A lone phenylalanine stands among glutamates on one helix of the binding site of this target, a HAD-IA family hydrolase from Nocardioides.

Target sequence: MRASPSPSPSPSPSVSGTAVRAVLLDADGVLQVNPPGWLDTLRSLVPAGSGERFTEHLFEAEQAALTGHRSFRDVVAEVLEHWGVPERAEDLVAHYHHIEVVSDTAEVARDLRAAGVPVHLATNQHDLRTAYMRDELGYGDLLDSTFSSCELGVTKSDPAFFVRVVERLGLEPAAVLHVDDKDHYVEAAREAGLRGVVWTVDDGPDALRSALREHGLPI

Starting minibinder, 88 residues: SVAARFLARIADLRRRLRDLLRRLKEAYERDPSDELAEDIEEVNRLTNLLDSLDDYVKDNPDGDDEEYDRFMGFFLFRQIEDILARHA

All structures and outcomes here come from computation, not from experiment. Each design makes changes to the reference, the best binder so far, which at first is the starting sequence.

## Design 1

Q: Is the L49I variant predicted to bind the target less well than the reference?

A: Yes, much weaker binding is predicted. Leu49, in binder helix 2, packs against the target's Glu60 and Gln63. Isoleucine branches closer to the backbone and may fit this spot poorly, though the variant cannot be placed reliably enough to tell.

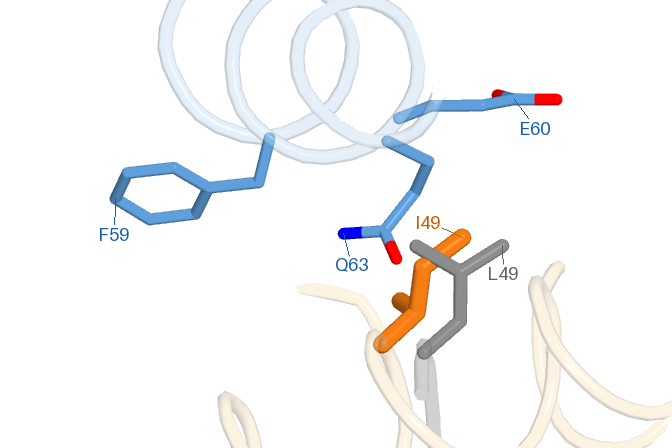
L49I with the old side chain in gray, the new one in orange, and target residues Phe59, Glu60 and Gln63 in blue. Each close-up shows one of several predicted models, with close polar atoms joined by dashes; a bond that most other predictions lack is treated as absent in the text.

## Design 2

Q: Compare R45L/Q79E with the reference: which is predicted to bind more tightly?

A: The reference, by far. Arg45 in binder helix 2 rests on the target's Gln63, while Gln79 in binder helix 4 only grazes the target's Glu60. The variant has no dependable placement. A new acid near Glu60 could be repelled, and leucine may suit polar Gln63 badly, but neither effect is isolated.

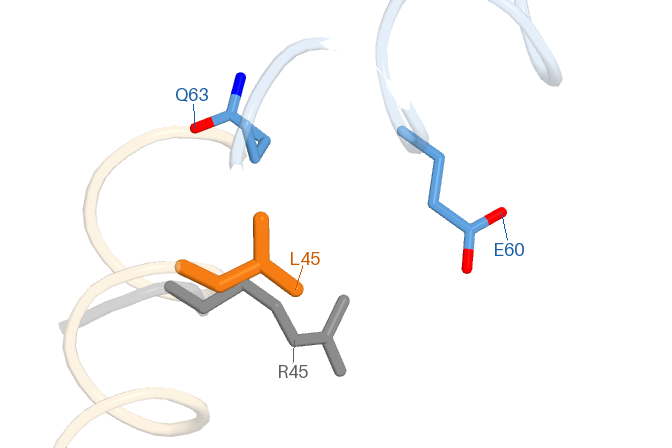
R45L beside target residues Glu60 and Gln63.

## Design 3

Q: In the computational model, does L49F/D55E tighten or loosen the complex?

A: It loosens the modelled complex greatly, leaving its arrangement uncertain. On binder helix 2, Leu49 lies against the target's Glu60 and Gln63, and Asp55 forms a salt bridge with the target's Lys182. The ring may be too bulky, or the longer acid may misplace its charge.

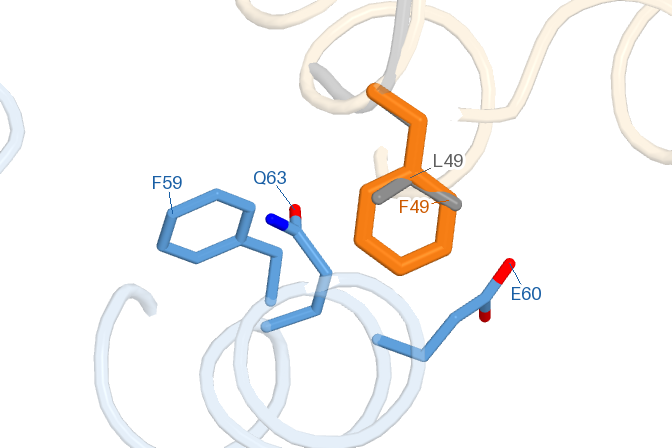
L49F, with the variant laid onto the reference pose, near target residues Phe59, Glu60 and Gln63.

## Design 4

Q: Is predicted binding diminished in the F71I variant?

A: Yes, sharply. Phe71, in a binder loop, packs against the target's Phe59. Isoleucine gives no trustworthy pose, which suggests that hydrophobicity alone cannot replace this contact between rings.

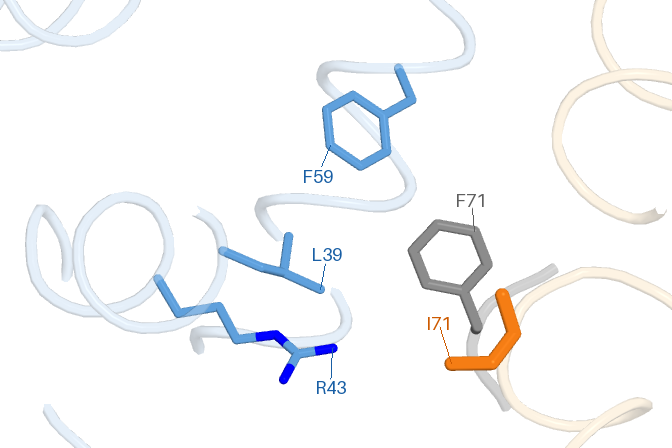
F71I with target residues Leu39, Arg43 and Phe59.

## Design 5

Q: How would you characterise the impact of F71N on the bound state?

A: The modelled bound state is destabilised, though less than with isoleucine. The binder loop again gives up the ring that meets the target's Phe59. The variant's contacts are too uncertain to explain why asparagine costs less.

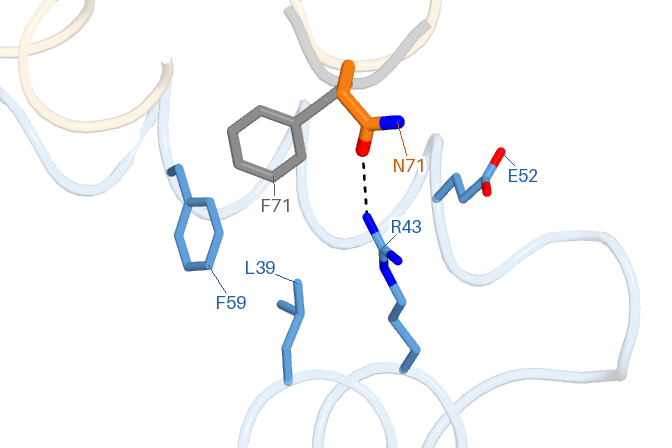
F71N with target residues Leu39, Arg43, Glu52 and Phe59.

## Design 6

Q: Is the L21D variant expected to bind more weakly than the reference, or more strongly?

A: Far more weakly, the prediction says. Leu21, in binder helix 1, leans on the target's Asp158. No reliable complex emerges, plausibly because aspartate swaps that packing for repulsion between carboxylates.

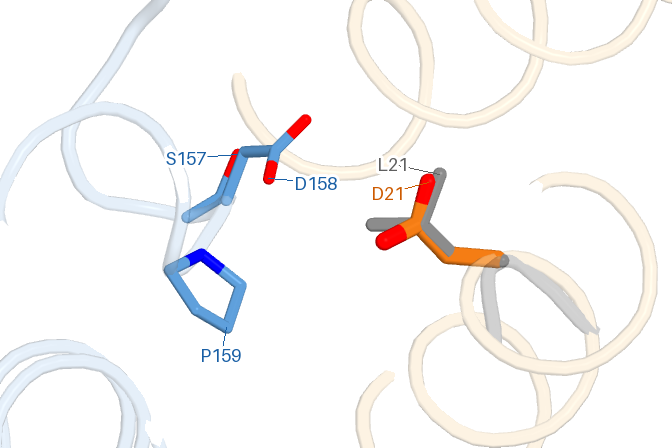
L21D, with the variant laid onto the reference pose, near target residues Ser157, Asp158 and Pro159.

## Design 7

Q: Would R70K/F71Y be expected to bind less well than the reference?

A: Yes, far weaker binding is expected. Arg70 in binder helix 3 packs and pairs its charge with the target's Glu52, while the binder's Phe71 meets the target's Phe59. Lysine keeps the charge and tyrosine the ring, yet the binder's position becomes doubtful. Either the lost guanidinium or the added hydroxyl could be responsible.

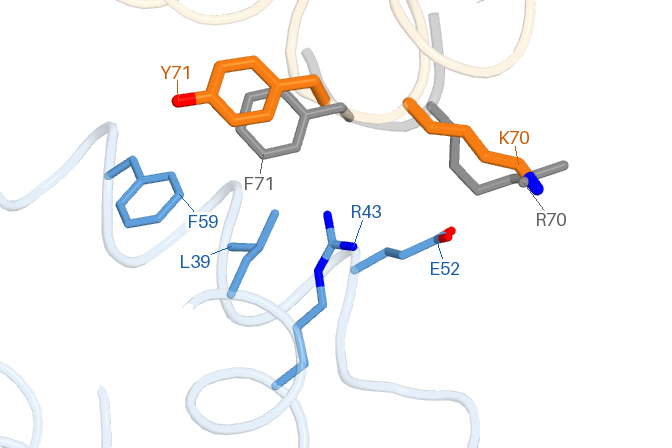
R70K/F71Y with target residues Leu39, Arg43, Glu52 and Phe59.

## Design 8

Q: Between R45Y/N48T and the reference, which is expected to bind more tightly?

A: The reference, by a wide margin. In binder helix 2, Arg45 touches the target's Gln63, and Asn48 hydrogen-bonds to Thr155 and Ser157 in a target loop. Threonine may not reach that loop, or tyrosine may crowd its surroundings. With paired changes and no credible pose, the cause stays open.

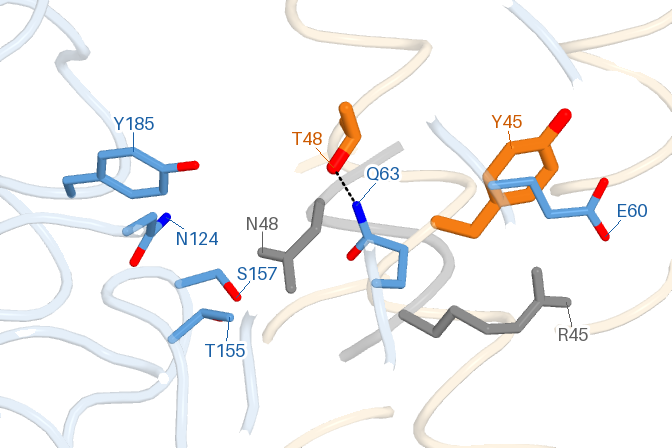
R45Y/N48T with target residues Glu60, Gln63, Asn124, Thr155, Ser157 and Tyr185.

## Design 9

Q: In the model, does L21K tighten or loosen the complex?

A: It loosens the modelled complex severely. Lysine in binder helix 1 could in principle pair with the target's Asp158, but no convincing arrangement appears. Since both charges fare badly here, the nonpolar packing of the binder's Leu21 is probably what counts.

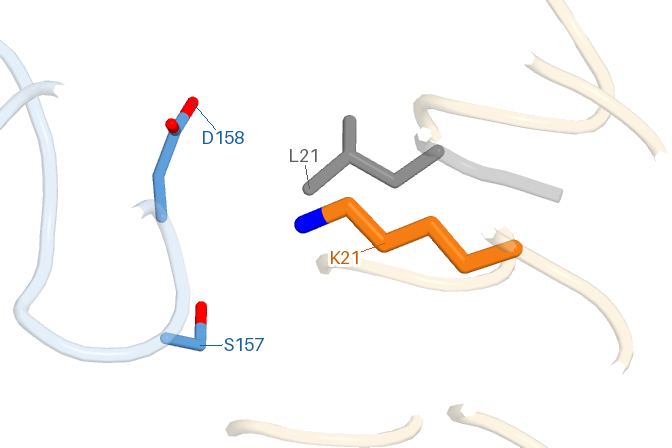
L21K beside target residues Ser157 and Asp158.

## Design 10

Q: Is computed binding diminished in the R18M variant?

A: Yes, greatly. Arg18, in binder helix 1, forms a salt bridge with the target's Glu191 and a hydrogen bond to the backbone of the target's His184. Methionine can supply neither, which may be why the variant finds no clear seat.

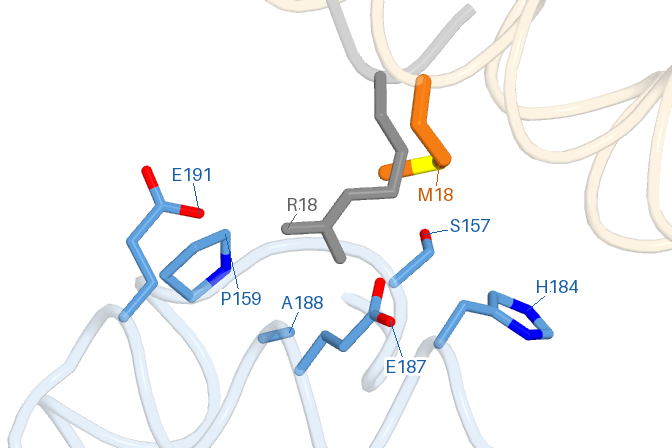
R18M with target residues Ser157, Pro159, His184, Glu187, Ala188 and Glu191.

## Design 11

Q: How would you characterise the impact of E41S on the bound state?

A: The bound state is predicted to be destabilised. Glu41, in binder helix 2, only brushes the target's His69, and the serine variant cannot be positioned with confidence. So faint a contact does not explain the loss.

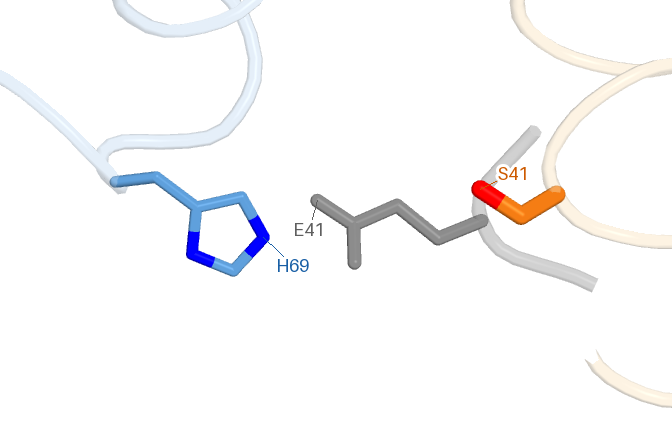
E41S beside target residue His69.

## Design 12

Q: Would N44D make predicted binding weaker or stronger?

A: Much weaker binding is expected. Asn44, in binder helix 2, hydrogen-bonds to the target's Asp158. Aspartate keeps the shape but replaces a donor with a negative charge. Repulsion is a likely cause, although the variant's geometry is unresolved.

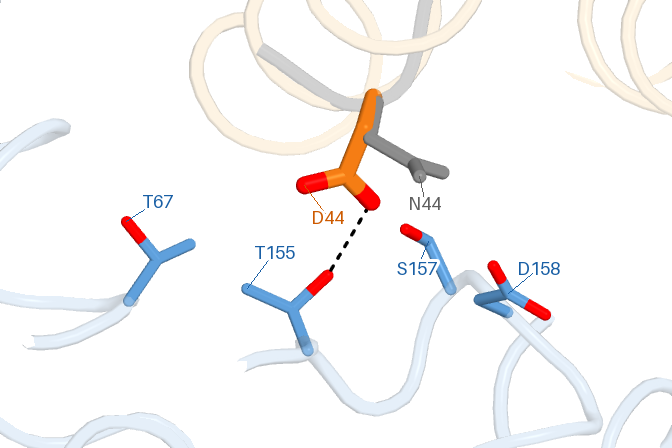
N44D with target residues Thr67, Thr155, Ser157 and Asp158.

## Design 13

Q: Is the R45Q variant predicted to bind less well than the reference?

A: No; better binding is predicted. Gln45 in binder helix 2 packs against the target's Gln63, as arginine does. Nearby, the binder's Asn44 gains a hydrogen bond to the target's Ser157, while the binder's Asn48 loses its bonds to the target's Thr155 and Ser157. A shorter polar side chain may let the helix settle differently, but this exchange does not clearly explain the gain. R45Q is carried forward.

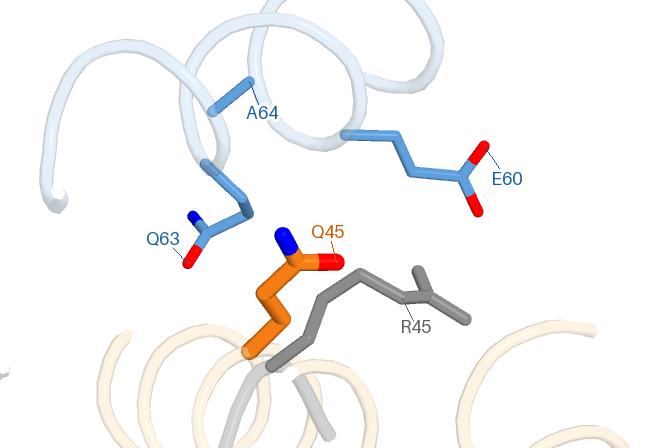
R45Q with target residues Glu60, Gln63 and Ala64.

## Design 14

Q: Compare the S52Y variant with the new reference: which is predicted to bind more tightly?

A: The S52Y variant, by a large margin. Ser52, in binder helix 2, makes no lasting contact with the target. Tyrosine reaches across to pack against the target's Phe59 and Glu62 and to hydrogen-bond with its Glu62 and Gln63. The binder's Met72 also comes to rest on the target's Glu56 and Phe59. A ring with a polar tip seems well suited to an aromatic patch with a polar rim. S52Y joins the reference.

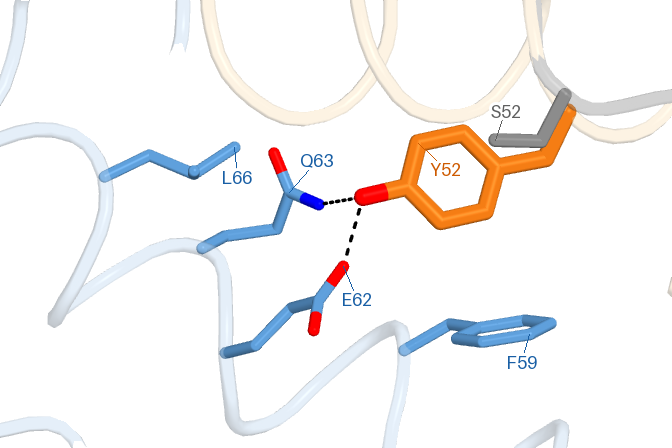
S52Y with target residues Phe59, Glu62, Gln63 and Leu66.

## Design 15

Q: In the computational model, does R14Y/F71N tighten or loosen the complex?

A: It tightens the modelled complex. Tyr14 in binder helix 1 keeps arginine's packing on the target's His184 but not its hydrogen bond. In the binder loop, Asn71 trades packing on the target's Leu39 and Phe59 for a hydrogen bond to its Arg43.

Elsewhere, the binder's Asp54 gains a salt bridge to the target's Lys182, and the binder's Lys25 and Asp51 gain packing on the target's Asp158 and Tyr185, respectively. The binder's Tyr52 loses its bond to the target's Gln63, and the binder's Met72 leaves Phe59.

F71N alone is unfavorable in design 5, so Tyr14 may outweigh it, or Tyr52 may now cover Phe59 and free position 71 for a polar role. Both changes are kept, with neither credited alone.

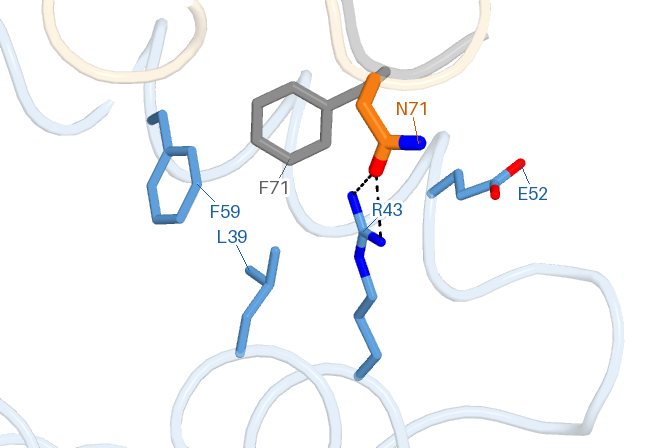
F71N among target residues Leu39, Arg43, Glu52 and Phe59.

## Design 16

Q: Is predicted binding diminished in the L21F variant?

A: No, it is about the same. Phenylalanine in binder helix 1 lies against the target's Asp158, as leucine does. The binder's Asn44 gains a hydrogen bond to the target's Thr155 and loses that to Asp158, and the binder's Lys25 stops packing on Asp158. Position 21 appears to tolerate more nonpolar bulk without profiting, so the reference keeps leucine.

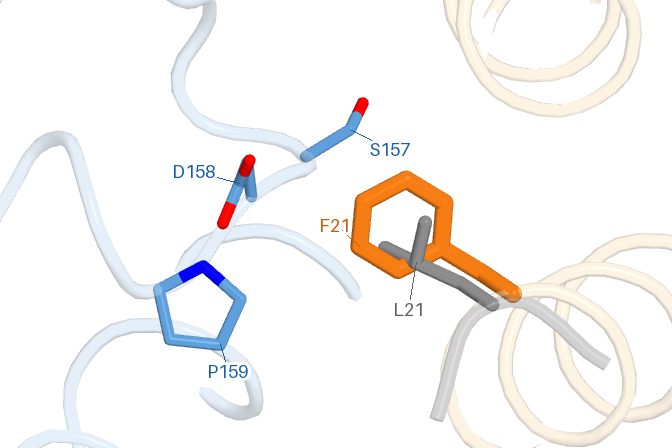
L21F with target residues Ser157, Asp158 and Pro159.

## What the predictions favor

The best design of the series carries R14Y/R45Q/S52Y/F71N and is predicted to bind far better than the start.

Final sequence: SVAARFLARIADLYRRLRDLLRRLKEAYERDPSDELAEDIEEVNQLTNLLDYLDDYVKDNPDGDDEEYDRNMGFFLFRQIEDILARHA

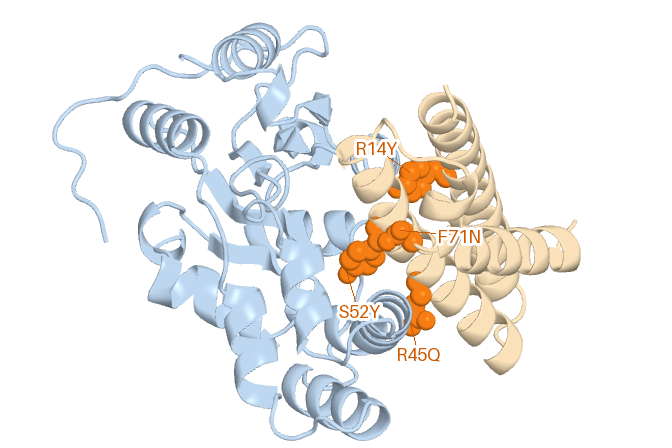
The whole final complex, with the target pale blue, the binder pale orange, and side chains that differ from the start as orange spheres.

Binder helix 2 carries most of the modelled interface. Facing the target helix that bears Phe59 and Gln63, the predictions favor tyrosine at 52, leucine at 49 and glutamine at 45. Toward the target loop from Thr155 to Asp158, they favor neutral amides at 44 and, less certainly, 48. Binder acids at 51, 54 and 55 meet the target's Lys182, though none is tested alone.

On binder helix 1, the predictions favor a nonpolar side chain at 21 and arginine over methionine at 18, although Arg18 ends up packing on the target's Glu187 instead of bridging to Glu191. The binder's Tyr14 and Asn71 are supported only as a pair, with Tyr52 present.

The changes to avoid in the binder are a charge at 21, aspartate at 44, serine at 41 and isoleucine at 49 or 71. Even near-identical side chains can be costly in these predictions, so shape and hydrogen bonding deserve as much attention as charge.